Biochemist: The target is a DUF6429 domain-containing protein.

Target sequence: MTENDISEDLFEQELSLLLLYLASWTEGKGLAPRAWRNHRFEILRALTAKGYLFDSKGAKSVHLTAEGVAAAKELEKKYRRAADPARL

Starting minibinder sequence: SPDEEAEERADLIGPVAVGLFKRLTPGPSRSQLRRVYRFAKREARRLSRDELRLAPFRIARAFANQ

Computed backbone of the complex, before any changes:
């Protein structure tokens, strides 16, 4: 596995987690957010292994854990700040 | 392949840019959402991997400032 392969996987994991969060919905007060599985299997497995998602085999959606939501919020804050031209 | 990688990037970057734009623009029109989506996908196919991490944020802000 090359250094570029590792970096690309981390990039996809971060952006996919953010997209899952941004496109998520809740079906009721206090319920874990859900999002569609429109992502590569390897990425969803990695995010699940990190404790950011949980899901049922065969389901078309996944749930974000509290840790996954917190991580996605931190990614959004980090990248929104980094993209601000006033801070370059 | 380069074409498959470009399309995979566009399929991820487009929706992220739209989601970020929605957070910056309450009540966006369908036309605005379509323009953000199409532009973001076009840019994702042309931009390098190093540029892609920030692209959806920059695009969403640019359209929100229009």
């Amino acid at each position: 596995m090359t250094e570029n392969d590792i970096s690309e996987d981390l990039f996809e994991q971060e952006l996919s987690l953010l997209l899952l969060y941004l496109a998520s919905w809740t079906e009721g007060k206090g319920l874990a957010p859900r999002a569609w599985r429109n992502h590569r299997f390897e990425i969803l497995r990695a995010l699940t292994a990190k404790g950011y998602l949980f899901d049922s085999k065969g389901a078309k959606s996944v749930h974000l854990t509290a840790e996954g939501v917190a991580a996605a919020k931190e990614l959004e804050k980090k990248y929104r700040r980094a993209a601000d031209p006033a801070r370059l | 392949s380069p074409d498959e990688e470009a399309e995979e990037r566009a399929d991820l970057i487009g929706p992220v840019a739209v989601g970020l734009f929605k957070r910056l623009t309450p009540g966006p029109s369908r036309s605005q959402l379509r323009r953000v989506y199409r532009f973001a996908k076009r840019e994702a196919r042309r931009l390098s991997r190093d540029e892609l991490r920030l692209a959806p944020f920059r695009i969403a802000r640019a359209f929100a400032n229009q």

Structural biologist: The structures and binding effects are all predictions, not measurements, and may be mistaken.

Biochemist: Does Arg23→Tyr + Phe57→Leu in the binder strengthen binding?

Structural biologist: No, predicted binding gets weaker. Binder Arg23 starts out salt-bridged to target Glu76, and Phe57 rests against the target's Leu18, Tyr79 and their neighbours. The variant cannot be placed reliably, but losing the charge or the ring could explain the drop.

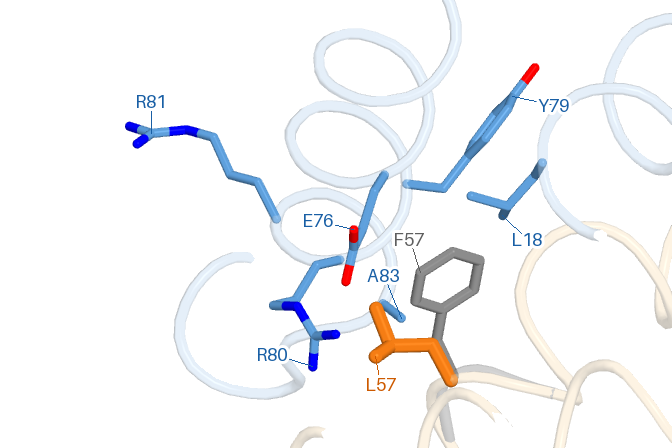
Phe57→Leu is overlaid on the earlier pose, with the old side chain gray, the new one orange, and target residues including Leu18 and Tyr79 blue. Throughout, dashed lines are the polar contacts of just the one model drawn; the text counts only contacts that most of the models share.

Biochemist: What's the verdict on Leu12→Met + Ile13→Ala?

Structural biologist: Unfavourable, with weaker predicted binding. Both original residues touch target Leu15, and binder Leu12 also reaches target Leu19. Alanine may cover this greasy patch poorly, though the new pose is uncertain.

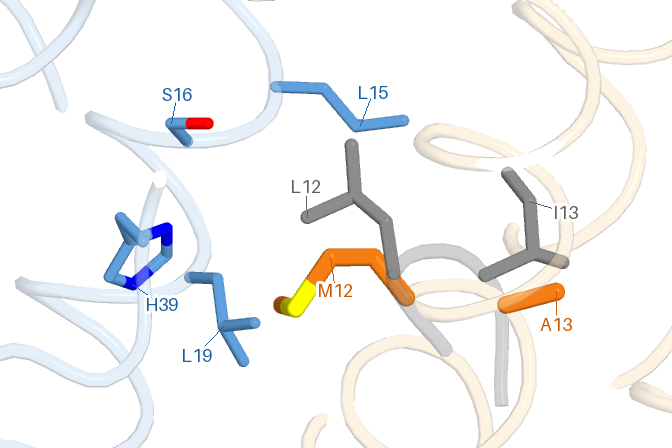
Leu12→Met + Ile13→Ala is overlaid on the earlier pose near target Leu15 and Leu19.

Biochemist: Should Leu52→Ser + Phe57→Trp be considered a gain-of-binding variant?

Structural biologist: No, it is predicted to lose binding, with no dependable pose. Serine may give up binder Leu52's hydrophobic contact with target Phe11, and tryptophan may be too bulky at 57.

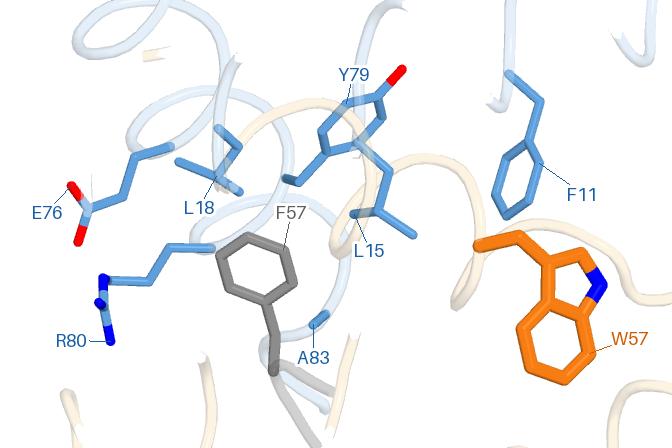
Phe57→Trp is overlaid on the earlier pose near target Leu18, Tyr79 and Arg80.

Biochemist: Does Arg49→Lys + Arg61→Tyr strengthen binding?

Structural biologist: No, predicted binding stays about the same, so the starting design remains the baseline. In binder helix 3, lysine preserves the salt bridge to target Glu8. Tyrosine still lies against target Ala83, Asp84 and Pro85, but drops arginine's hydrogen bond to the Ala83 backbone.

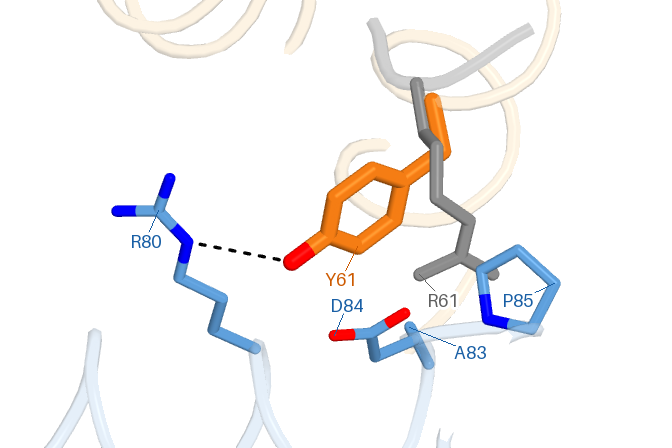
Arg61→Tyr is shown with target Ala83, Asp84 and Pro85.

Biochemist: What's the verdict on Leu20→Phe + Arg53→Tyr + Phe57→His + Arg61→Lys?

Structural biologist: Unfavourable: computed binding weakens. The swaps affect binder Leu20's contact with target Leu22, binder Arg53's salt bridge to target Glu14, and packing around target Tyr79 and Ala83. Without a trustworthy pose, no single cause stands out.

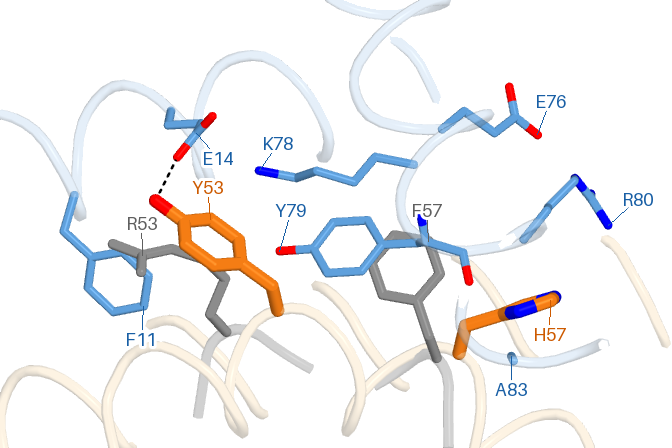
Phe57→His + Arg53→Tyr is shown with target Phe11, Glu14 and Tyr79.

Biochemist: Is Asp3→Glu + Glu8→Trp a gain-of-binding variant?

Structural biologist: Yes, it gains predicted binding and becomes the baseline. In helix 1, binder Glu8 sits near the similarly negative target Glu12, whereas tryptophan packs against target Glu8 and Glu12. Trading repulsion for contact plausibly helps. Position 3 has no lasting contact either way, though the swaps aren't tested separately.

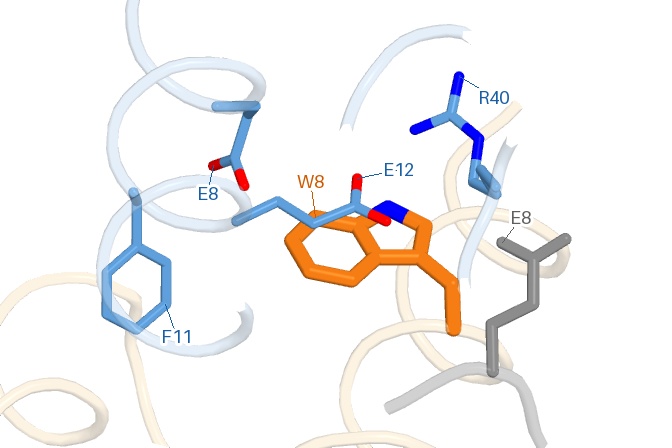
Binder Glu8→Trp is shown with target Glu8, Glu12 and Arg40.

Biochemist: Does Arg49→Tyr + Arg58→Gly strengthen binding?

Structural biologist: No, predicted binding gets much weaker, and the pose is unresolved. Binder Arg49 hydrogen-bonds to target Asn4 and forms a salt bridge with target Glu8, which tyrosine cannot do. Arg58 only grazes the target, but glycine could destabilise helix 3.

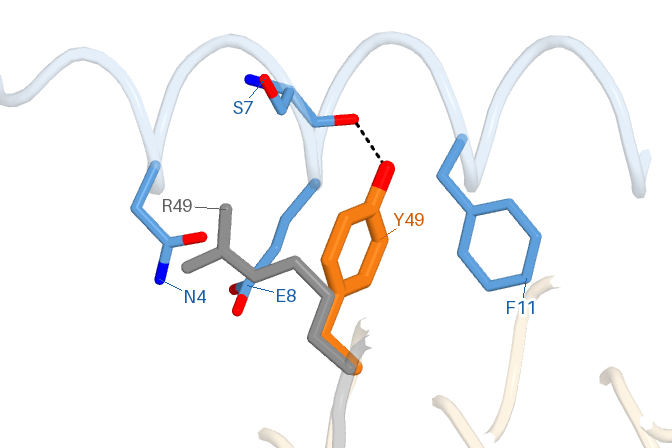
Arg49→Tyr is shown with target Asn4, Glu8 and Phe11.

Biochemist: What's the verdict on Arg23→Val + Arg58→Thr?

Structural biologist: Unfavourable, with far weaker predicted binding and no reliable placement. Valine cannot keep the salt bridge to target Glu76. Both new residues also branch near the backbone, which may strain the binder's helices.

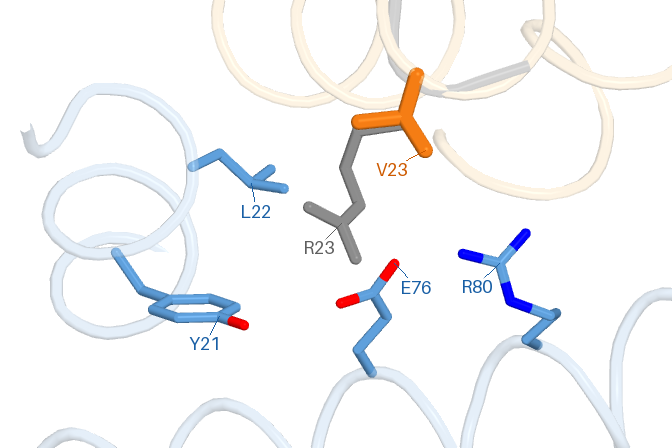
Arg23→Val is overlaid on the earlier pose near target Leu22 and Glu76.

Biochemist: Should Leu54→Arg + Phe57→Leu count as a gain?

Structural biologist: No, the predicted loss is large. Both original residues lean on target Tyr79. Adding charge and removing a ring may spoil that packing, although the new arrangement is unclear.

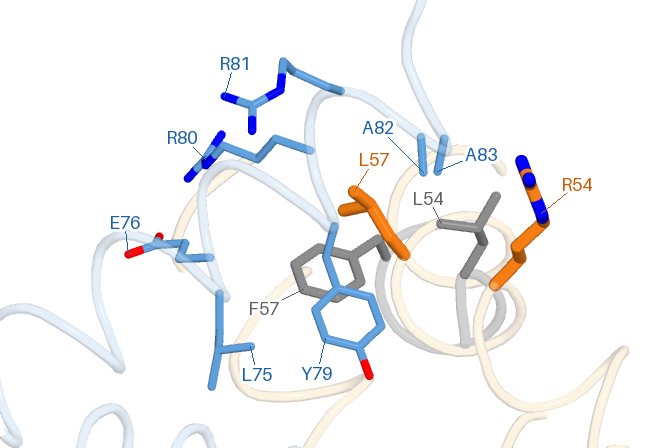
Leu54→Arg + Phe57→Leu is shown with target Tyr79, Ala82 and Ala83.

Biochemist: Does Leu24→Asn + Arg58→Tyr strengthen binding?

Structural biologist: No, modelled binding is much weaker, with no settled pose. Binder Leu24 only brushes target Arg80, and binder Arg58 skims target Ala82 and Ala83, so the contacts don't explain this.

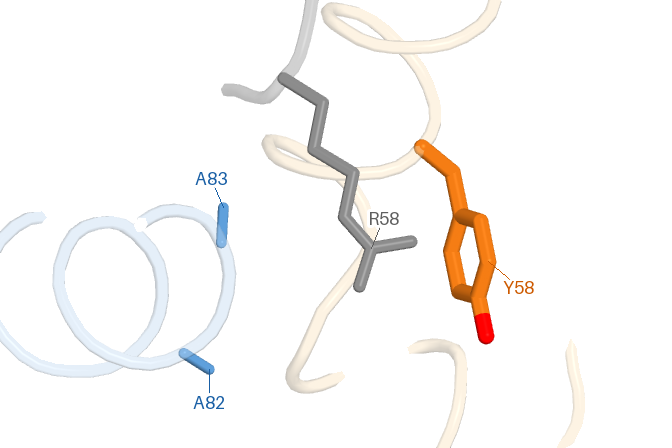
Arg58→Tyr is overlaid on the earlier pose near target Ala82 and Ala83.

Biochemist: What's the verdict on Arg23→Val + Leu52→Ile + Arg53→Tyr + Arg61→Tyr?

Structural biologist: Strongly unfavourable in the prediction. Binder Leu52 and Arg53 both contact target Phe11, while the other two arginines engage target Glu76 and Ala83. Several disruptions may add up, but the variant's pose is too uncertain to tell.

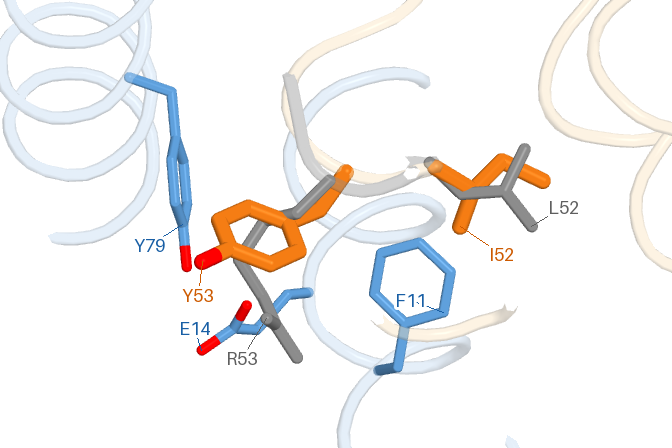
Leu52→Ile + Arg53→Tyr is overlaid on the earlier pose near target Phe11, Glu14 and Tyr79.

Biochemist: Is Pro15→Gln + Phe57→Tyr a gain-of-binding variant?

Structural biologist: Yes, it gains predicted binding and is the new baseline. Glutamine keeps proline's contact with target Leu19 and may suit a helix better. Tyrosine stays on target Tyr79 and Arg80, exchanging Leu18 and Glu76 for Ala83. Elsewhere, binder Trp8 shifts from target Glu8 to Arg40, and binder Val16 from target Leu19 to Leu15.

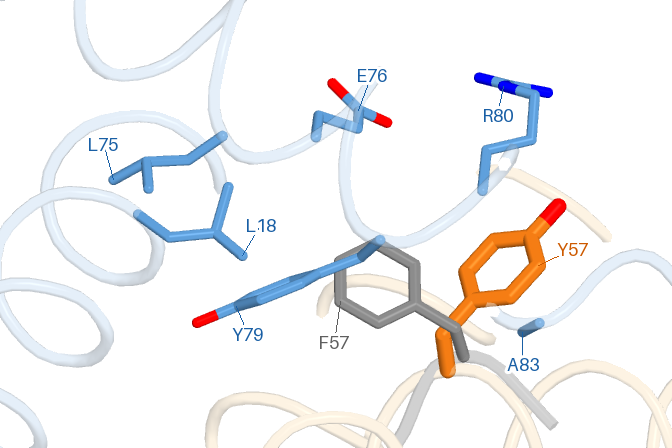
Phe57→Tyr is shown with target Tyr79, Arg80 and Ala83.

Biochemist: Does Arg23→Thr + Arg49→Tyr strengthen binding?

Structural biologist: No, predicted binding is about the same, and the baseline stays. Threonine loses the salt bridge to target Glu76. Binder Arg49 hardly engages in this baseline, whereas tyrosine packs against target Phe11 and hydrogen-bonds to the backbone of Ser7 and Glu8. The effects may cancel.

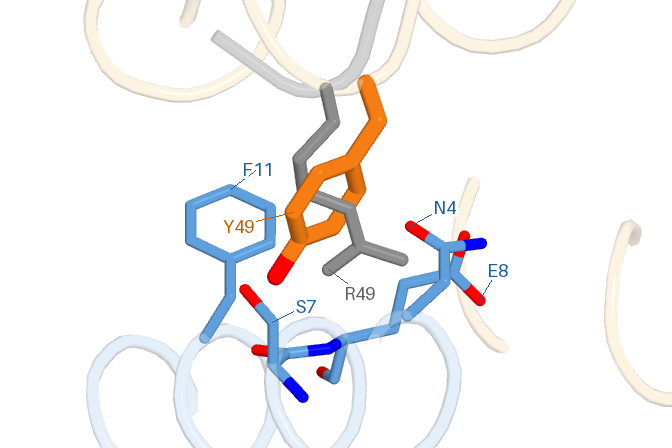
Arg49→Tyr is shown with target Ser7, Glu8 and Phe11.

Biochemist: What's the verdict on Gly19→Gln + Asp50→Arg + Arg53→Gln + Pro56→Ile?

Structural biologist: Favourable: predicted binding improves greatly, making this the baseline. Binder Gln19 covers target Leu19, Leu22 and Ala23, where glycine offers almost nothing. Binder Gln53 turns the salt bridge with target Glu14 into a hydrogen bond and removes a positive charge near target Lys78. It and Ile56 both gain contact with target Tyr79, while position 50 stays unengaged. Replacing glycine and proline may also steady the helices, but no swap can be credited alone.

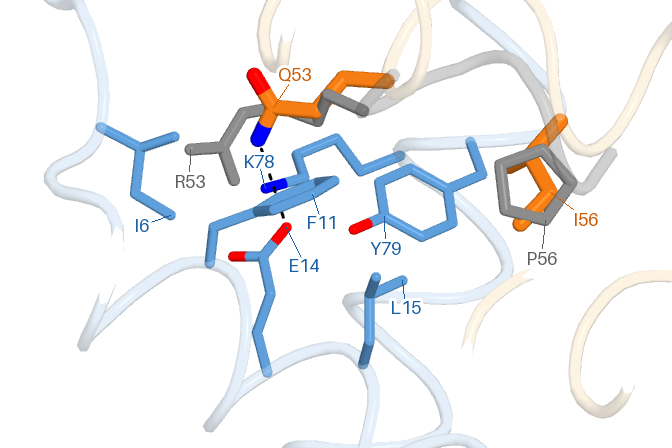
Arg53→Gln + Pro56→Ile is shown with target Glu14, Lys78 and Tyr79.

Biochemist: Should Arg49→Gln + Arg50→Tyr + Ile56→Thr + Tyr57→Phe count as a gain?

Structural biologist: No, predicted binding falls sharply. Binder Gln49 hydrogen-bonds to target Ser7 but loses this baseline's salt bridge to target Glu8. Binder Phe57 stays on target Tyr79, yet positions 53 and 56 leave it, and the hydrogen bond to target Glu14 disappears. These losses plausibly combine.

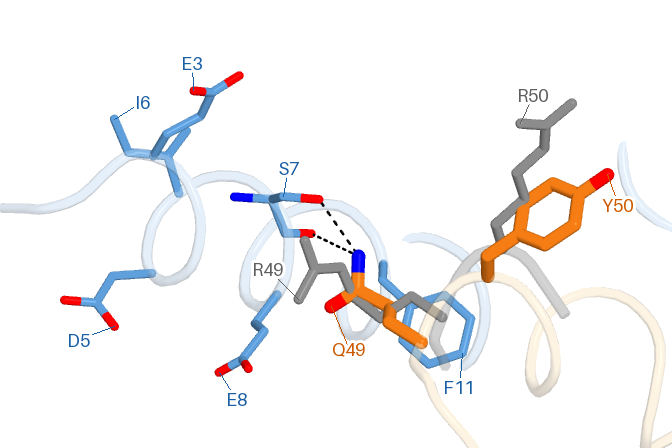
Arg49→Gln + Arg50→Tyr is shown with target Ser7, Glu8 and Phe11.

Biochemist: Does Trp8→Glu + Leu47→Gly + Arg49→Asn + Tyr57→Leu strengthen binding?

Structural biologist: No, computed binding is far weaker, with no credible pose. The binder loses two interface rings and a salt bridge, and probably regains repulsion with target Glu12. Its loop residue Leu47 has no stable target contact to lose.

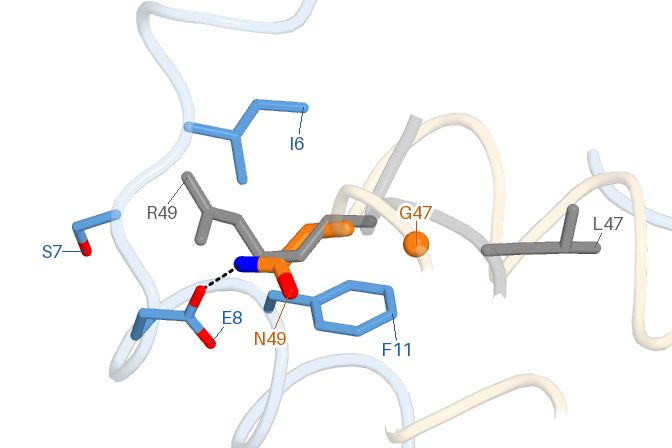
Leu47→Gly + Arg49→Asn is shown with target Ile6, Glu8 and Phe11.

Biochemist: What's the verdict on Gln15→Ile + Ile56→Ala?

Structural biologist: Unfavourable, with much weaker predicted binding. The binder docks differently: position 15 moves from target Leu19 to Tyr79, while position 56 leaves Tyr79 and just grazes Leu19. Moving hydrophobic bulk between helices may undermine the earlier orientation.

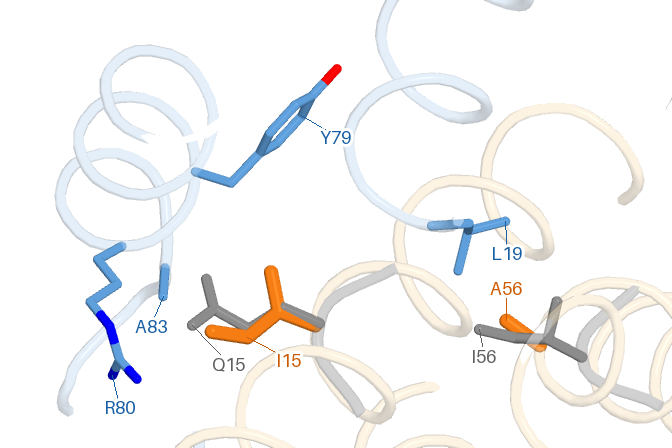
Gln15→Ile + Ile56→Ala is shown near target Leu19 and Tyr79, with the old binder overlaid on the new pose.

Biochemist: Is Trp8→Asp + Arg9→Tyr + Val16→Tyr + Gln53→Val a gain-of-binding variant?

Structural biologist: No, it is predicted to lose heavily, and its placement is doubtful. The swaps remove the ring lying on target Glu12, Arg40 and Ile43, along with polar partners for target Glu8 and Glu14. Binder Tyr16 might also crowd target Leu15.

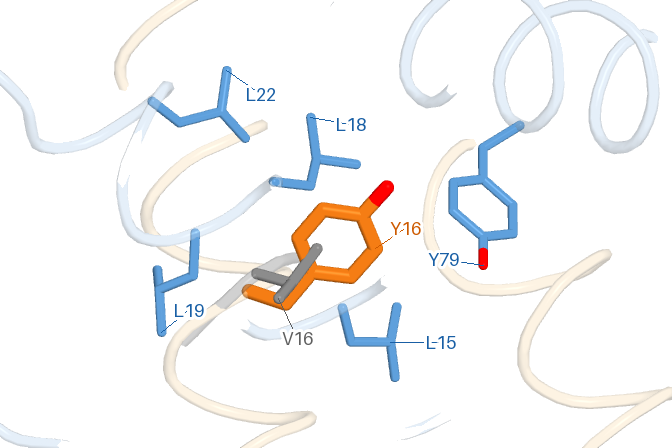
Val16→Tyr is shown with target Leu15, Leu18 and Leu19.

Biochemist: Does Gln19→Met + Leu52→Phe strengthen binding?

Structural biologist: No, predicted binding gets much weaker. Methionine keeps target Leu22 and Ala23 but loses Leu19, and phenylalanine, like leucine, touches target Phe11. Such modest contact changes don't explain the size of the drop.

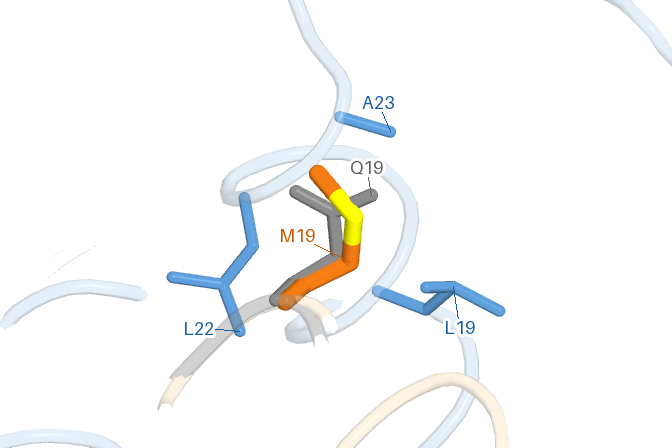
Gln19→Met is shown with target Leu19, Leu22 and Ala23.

Biochemist: Which design comes out best?

Structural biologist: The one carrying Asp3→Glu + Glu8→Trp + Pro15→Gln + Gly19→Gln + Asp50→Arg + Arg53→Gln + Pro56→Ile + Phe57→Tyr. It is predicted to bind far better than the start, with a confidently modelled interface.

Final sequence: SPEEEAEWRADLIGQVAVQLFKRLTPGPSRSQLRRVYRFAKREARRLSRRELQLAIYRIARAFANQ

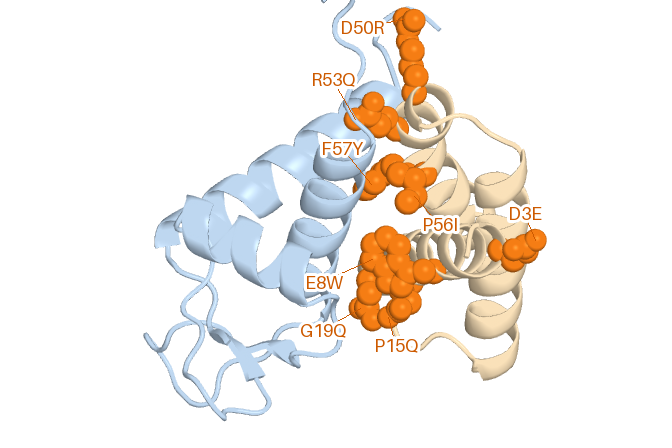
The final complex shows the target in pale blue and the binder in pale orange, with side chains changed from the start as orange spheres.

Biochemist: What does this target want from a binder?

Structural biologist: On binder helix 1, the predictions favour tryptophan at 8, aliphatic residues at 12, 13, 16 and 20 against target Leu15 and Leu22, and glutamines at 15 and 19 over target Leu19. On helix 3, they favour Leu52 against target Phe11, Gln53 hydrogen-bonding to target Glu14, and Ile56 and Tyr57 against target Tyr79. Binder arginines at 9, 23, 49 and 61 meet acidic target residues, though the last three can be replaced in some combinations.

Because the swaps always come in groups, these preferences are inferences. The predictions argue against an acid at binder position 8, proline or small residues at 56, leucine, histidine or tryptophan at 57, and replacing Arg58.